Substitutions in an antibody Fv designed against a DUF600 family protein

The target, a DUF600 family protein from Actinopolymorpha, possibly a single domain of it: MADQADLYQQIGQALVDELPEDGWESVKVTCYMVTVVTEFRGTLVRSGGEEDFTPPAATIYYPFKQLREETYEPGKGAWFTATFRMSATGSFSIDYDYDSKPDLRPEPLDETWFDDLETYPRDPELIPAWMPRPDR

The starting Fv: VH: QVQLVQSGAEVKKPGSSVKVSCKASGGSFRKYLYSWVRQAPGQGLEWMGGILLIRGITNYAQKFQGRVTITADESTSTAYMELSSLRSEDTAVYYCAREGLLAMSSDAIWGQGTMVTVSS VL: DIQMTQSPSTLSASVGDRVTITCRASRDVDNNLAWYQQKPGKAPKLLIYLAYYLKSGVPSRFSGSGSGTEFTLTISSLQPDDFATYYCQQFDEDGIYTFGGGTKVEIK

In silico complex, binder last:
């Protein structure tokens, strides 16, 4: 199993490789993931305010996928949204949302949700009401 | 495997300066934070400062501001710490440490330490 | 710079004891706190990062807890290899690291 610290460092390094050497204060990357359906959105903070940032999706996909596998909680499942933040000085945080509907556009097919539940099972009472189920 | 090799022990007189080197083996020197930490005999660890070339950042602990200068030579993969106006209480082992880009210490690698003795 | 207050400074314990070491930060540092072990003549060795996570190869008897300003390192059942000095270390948003004063764990 990969050390979670190694995965965080891979994400941070991939972001820094795409960012200017200076002139930014922080960056935020949001990962929405359901099986193979994945979307990344980014925000960069400069002295003048926030702006859109296109994350290096191909480079950060594997670290986020591995984090999803490493943070699977038996009964509760796997998160659908992860938010990674880092500052220019190297401080960082990561937050996981296991229960809110991920903001994926277009909406994934029902089969995508079924496949995710098969890979990352949840107790039936902990499956979010909005989530498609195979017997509904 | 990355190793940090520091320069040898030094004996200095009060009022002089010392410059300790820390040579990193392996690549990607500019992508890591190189920190300097000292430990006086029988005392705790004190972080002195660090340099991160890829971000153009050099930071110093308030206690050492004005007396410490941290530099790096990317072409030789070597970090340097210079402490000026030495006093007897600066007698300590001086460590360099390499850390990952993110500040969580998980990838920290330490040099062997350099004893600096300040005496008349 | 953030001040880190570590207690106790010295602790006497026997093999098998539960040992608890505390660090207090002068302001909220989220979970940006590490715990180090140091033995005489050696460089410090990382035990726990981000307040909670065990470094690979560190025994499961070590655990970290706390957030914000109060943090605890616990050794559930002290072993002979655990007699050492322990330091917390914090990283702030200005890029400054700060060590706690250390806790020496001695054999009783």

The site combined a helical stretch from Gln4 to Asp17, the loop bearing Glu21 and Trp24, and the strands and turn from Phe84 to Ile94. All structures and binding outcomes here were computed, and none was measured. Residues are numbered sequentially along each chain, without an antibody numbering scheme.

At the start, CDR-H3 lay between the helix and the strands, with heavy-chain Leu101, Leu102 and Met104 against the target. Heavy-chain Arg30 and Lys31 formed salt bridges with the target's Glu21 and Asp17, while light-chain Tyr49 and Leu50 sat near its Ala5, Tyr8 and Phe92. Each step was compared with the baseline, the best design up to that point.

The first step changed heavy-chain Leu101 to Ile and light-chain Leu50 to Arg, and predicted affinity improved. Ile101 kept the backbone hydrogen bond to the target's Gln9 and exchanged contact with Met86 for Gly12. Arg50 left the target's Tyr8 but stayed against Phe92 and added a hydrogen bond to its backbone, as a long side chain with a polar tip can. Heavy-chain Ser105 also gained a hydrogen bond to Gln9, while Met104 lost its helix contacts. Both substitutions were kept, though their contributions could not be separated.

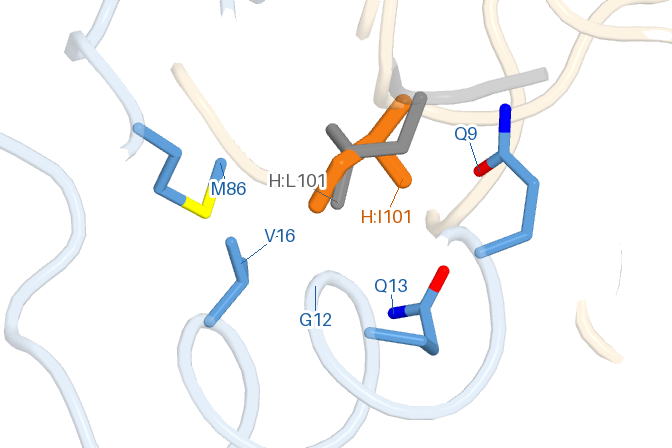
Heavy-chain Leu101 to Ile beside the target's Gln9, Gly12, Gln13, Val16 and Met86, with the old side chain gray, the new one orange and target residues blue. In every panel, a dashed line is a polar contact in that particular model; the text goes by what most predictions agree on, which may be fewer bonds.

With heavy-chain Leu102 to Ser and Ser105 to Phe, the Fv was predicted to bind far more loosely, and could not be placed reliably on the target. Leu102 had nestled among the target's Tyr8, Gly12, Phe84, Met86 and Phe92. A small polar serine probably left that hydrophobic pocket unfilled, although a bulky ring at 105, beside Gln9, may also have interfered. The baseline stood.

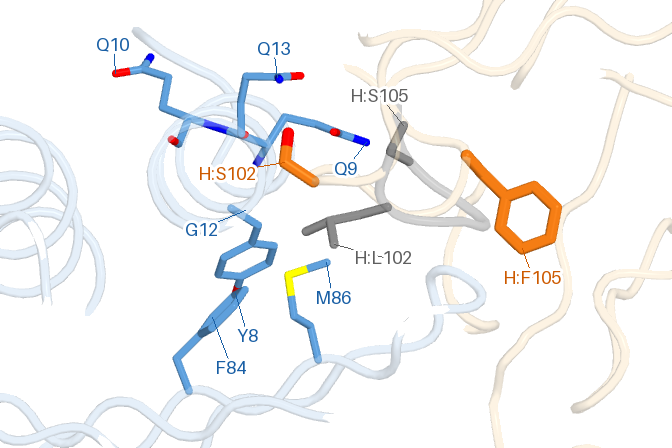
Heavy-chain Leu102 to Ser and Ser105 to Phe, laid onto the earlier pose, with the target's Tyr8, Gln9, Phe84 and Met86.

Next came heavy-chain Gly56 to Trp and Ser106 to Lys, a pair predicted to fall far behind the baseline. Gly56 had only brushed the target's Glu21, and the tryptophan found no lasting partner. Lys106 did form a salt bridge with Asp6, but heavy-chain Leu102 lost contact with Gly12, and hydrogen bonds to Gln9 and Ala5 disappeared. The extra bulk may have disturbed the fit along the helix, and neither change was retained.

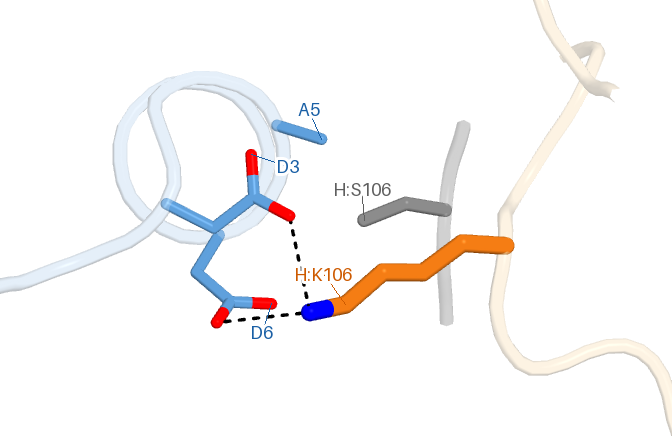
Heavy-chain Ser106 to Lys near the target's Asp3, Ala5 and Asp6.

For light-chain Lys55 to Arg and Phe91 to Leu, the prediction was that binding went up. Lys55 had scarcely reached the target's Asp3, whereas arginine, with its broad guanidinium group, formed salt bridges with both Asp3 and Asp6. Leu91 drew back from Thr89, Gly90 and Ser91, and heavy-chain Ala103 settled against Gly90. The charge pairing seemed the likelier benefit, but it was not tested alone. Both substitutions entered the baseline.

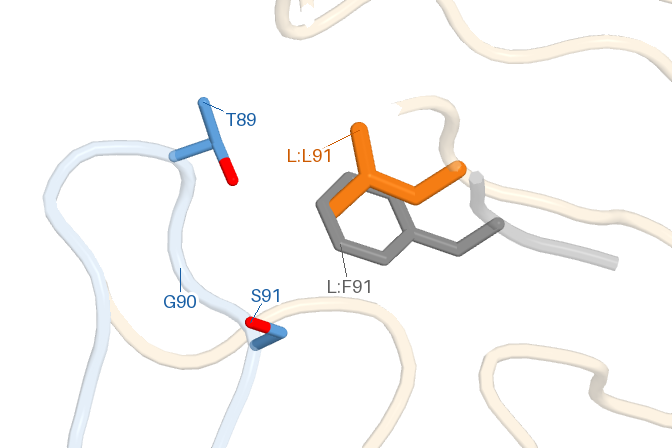
Light-chain Phe91 to Leu beside the target's Thr89, Gly90 and Ser91.

For the heavy-chain Ala103 to Asp variant, computed affinity declined sharply. The backbone hydrogen bond to the target's Gly90 survived and the side chain reached Ser91, but the loop's other contacts shifted: heavy-chain Met104 returned to the helix, and Ser105 let go of Gln9 and Phe92. A carboxylate pressed against this turn probably gave up water without finding a compensating charge. Alanine stayed.

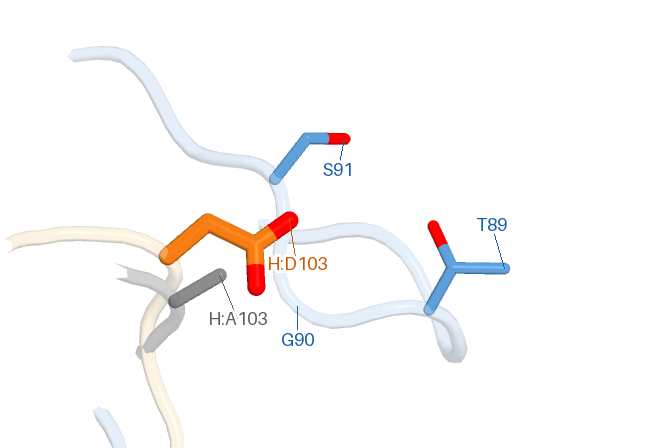
Heavy-chain Ala103 to Asp against the target's Thr89, Gly90 and Ser91.

Heavy-chain Ile101 to Phe appeared to boost binding in the model. Isoleucine had rested only on the target's helix, at Gly12, Gln13 and Val16. The ring kept Val16 and reached across to Trp24, Met86, Ala88 and Gly90, while the backbone bonded to Gln13 as well as Gln9. It seemed to fill a hydrophobic hollow between helix and turn that isoleucine could not span. This single substitution was carried forward.

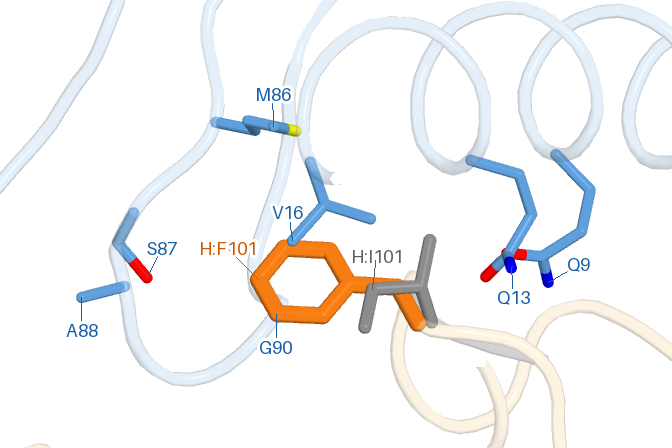
Heavy-chain Ile101 to Phe among the target's Gln9, Gln13, Val16, Met86, Ala88 and Gly90.

The following step combined heavy-chain Leu102 to Ala with light-chain Arg55 to Gln, and predicted affinity worsened greatly. No dependable pose emerged. Alanine was presumably too short for the pocket lined by the target's Tyr8, Phe84, Met86 and Phe92, and neutral glutamine could not replace the salt bridges to Asp3 and Asp6. Either loss might have sufficed, and both changes were dropped.

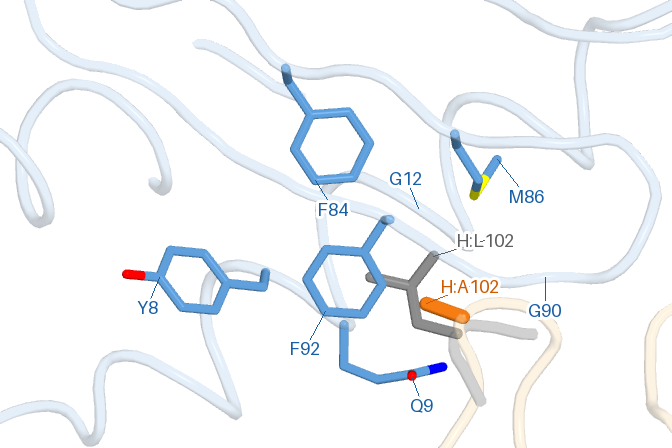
Heavy-chain Leu102 to Ala with the target's Tyr8, Gln9, Gly12, Phe84, Met86 and Phe92.

With heavy-chain Lys31 to Tyr and Ile54 to Leu, the Fv was expected to bind much more weakly, and its position on the target became uncertain. Lys31 had paired with the target's Asp17, and Ile54 had leaned on Val16. Removing the charge looked the more drastic change, though leucine's different branching could also have mattered. The baseline was unchanged.

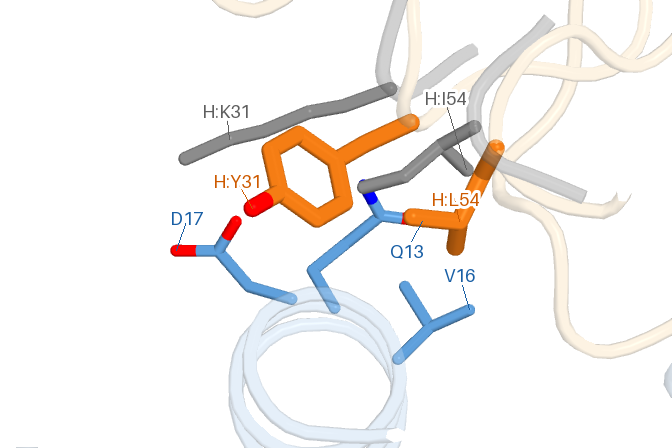
Heavy-chain Lys31 to Tyr and Ile54 to Leu, laid onto the earlier pose, near the target's Gln13, Val16 and Asp17.

Heavy-chain Gly100 to Pro, together with light-chain Arg50 to Leu, came out far behind the baseline in the prediction. Proline touched the target's Gln9 more closely than glycine had, but neighboring heavy-chain Phe101 lost its backbone bond to that residue, perhaps because the loop was constrained. Leu50, the original residue, still met the target's Phe92 but gave up the backbone hydrogen bond and the contact with Ser93. The pair was discarded.

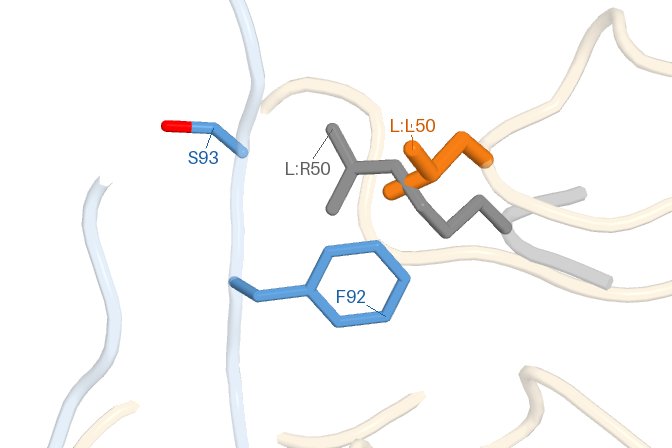
Light-chain Arg50 to Leu beside the target's Phe92 and Ser93.

For light-chain Asn32 to Gln, predicted binding was down. The longer amide turned a glancing contact with the target's Ser91 into a firmer one, and light-chain Tyr49 gained contact with Tyr8. These additions did not explain the decline. Asparagine was retained.

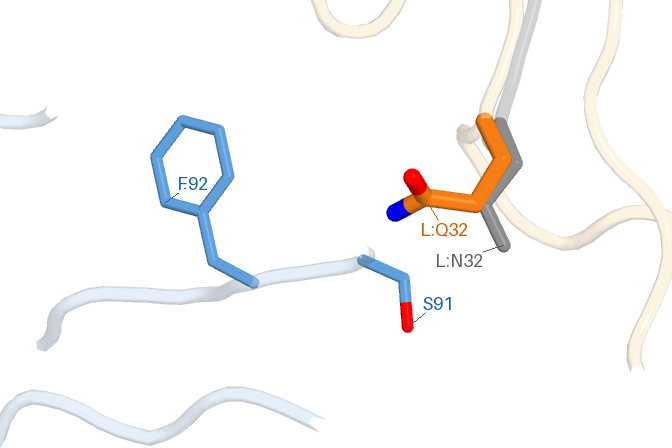
Light-chain Asn32 to Gln near the target's Ser91 and Phe92.

For the variant with heavy-chain Arg55 to Ile and Phe101 to Met, modelled affinity declined steeply, leaving no trustworthy pose. This CDR-H2 arginine had lain across the target's Val16 and Trp24 and hydrogen bonded to the backbone of Glu21, which isoleucine's side chain cannot do. Flexible methionine probably also filled the adjacent hollow less well than the ring. Weakening the same patch from both sides may have been too much, and the baseline stayed.

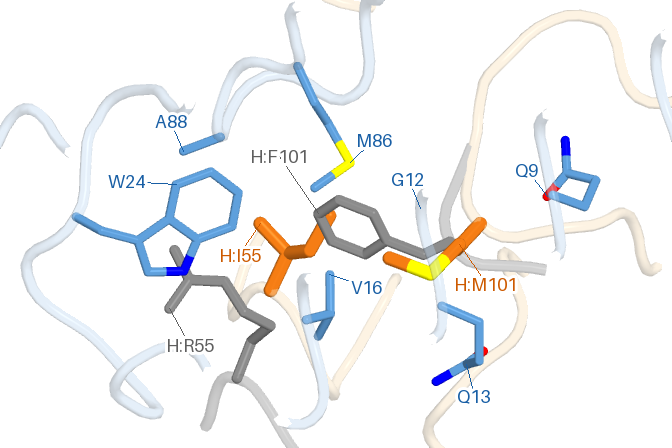
Heavy-chain Phe101 to Met and Arg55 to Ile around the target's Val16, Trp24, Met86 and Ala88.

Light-chain Arg55 to Pro with Ser56 to Gly appeared to compromise predicted binding severely. Proline hardly met the target's Asp3, and the salt bridges to Asp3 and Asp6 were gone. Gly56 preserved the backbone hydrogen bond to Asp3 but lost serine's packing. As with the earlier glutamine, the result suggested a need for positive charge at light-chain 55, without isolating it. Neither substitution was kept.

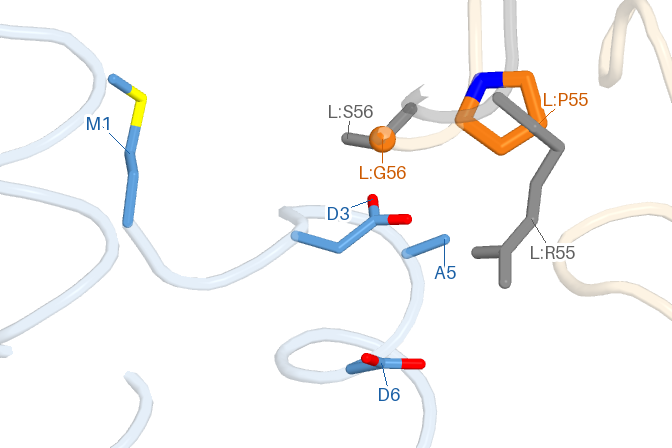
Light-chain Arg55 to Pro and Ser56 to Gly near the target's Met1, Asp3, Ala5 and Asp6.

The next step changed heavy-chain Ser105 to Ala and light-chain Asn31 to Asp, and predicted affinity improved. Ala105 stayed against the target's Phe92 but gave up the hydrogen bond to Gln9, which was evidently dispensable. A small nonpolar side chain may have suited the aromatic neighbor better. Elsewhere, heavy-chain Arg55 closed on Ala88, heavy-chain Ala103 on Gly90 and light-chain Tyr49 on Phe92. Light-chain 31 made no lasting contact in either form, so any effect there was probably indirect. Both changes joined the baseline.

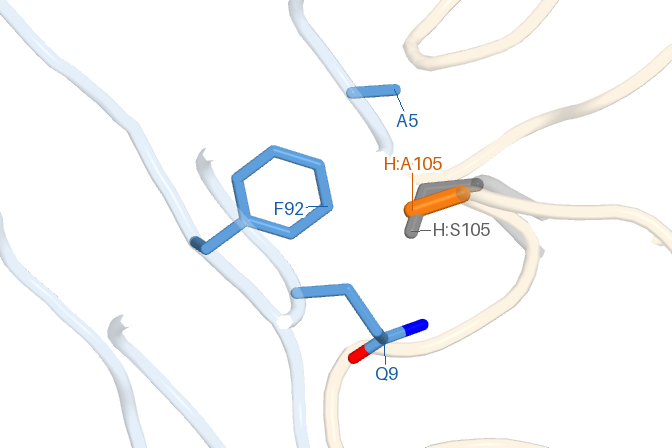
Heavy-chain Ser105 to Ala with the target's Ala5, Gln9 and Phe92.

With heavy-chain Ala103 to Pro, the Fv was predicted to bind far less tightly. Proline, which lacks an amide hydrogen, still touched the target's Gly90 but lost the backbone hydrogen bond to it. Light-chain Tyr49 and Arg50 also came away from Phe92, and a salt bridge from heavy-chain Arg30 to Glu21 did not compensate. Together with the aspartate result, this suggested a snug position suited to a small, neutral residue with a free backbone amide. Alanine remained.

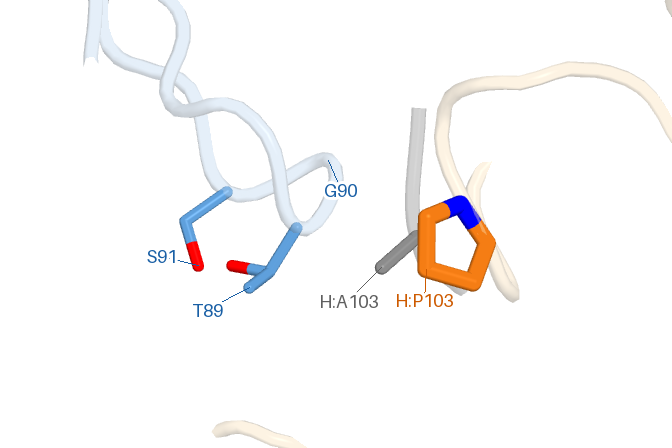
Heavy-chain Ala103 to Pro against the target's Thr89, Gly90 and Ser91.

The best design overall therefore carried heavy-chain Phe101 and Ala105 with light-chain Asp31, Arg50, Arg55 and Leu91. It was predicted to bind far better than the starting Fv, with a confidently modelled interface.

Its sequence: VH: QVQLVQSGAEVKKPGSSVKVSCKASGGSFRKYLYSWVRQAPGQGLEWMGGILLIRGITNYAQKFQGRVTITADESTSTAYMELSSLRSEDTAVYYCAREGFLAMASDAIWGQGTMVTVSS VL: DIQMTQSPSTLSASVGDRVTITCRASRDVDDNLAWYQQKPGKAPKLLIYRAYYLRSGVPSRFSGSGSGTEFTLTISSLQPDDFATYYCQQLDEDGIYTFGGGTKVEIK

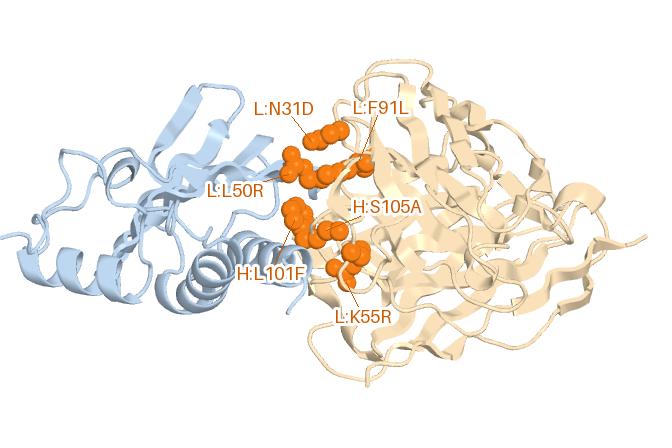
The final complex, with the target pale blue, the Fv pale orange and side chains that differ from the start as orange spheres.

The predictions favored a hydrophobic CDR-H3 between the target's helix and strands: an aromatic ring at heavy-chain 101 reaching Val16, Trp24 and Met86, leucine at 102 in the pocket of Tyr8, Phe84 and Phe92, and alanines at 103 and 105, with backbone hydrogen bonds to Gln9 and Gly90. Around this core they favored long, basic side chains, with light-chain Arg55 at Asp3 and Asp6, heavy-chain Lys31 at Asp17, and heavy-chain Arg55 and light-chain Arg50 bonding to the target's backbone. The evidence was cleanest for heavy-chain 101 and 103, which were varied alone.

The predictions disfavored aspartate or proline at heavy-chain 103 and glutamine at light-chain 32. In paired substitutions, they also argued against shrinking heavy-chain Leu102, removing those basic residues, stiffening heavy-chain Gly100, or adding bulk at heavy-chain 56, 105 or 106, even where the larger residue made a new salt bridge.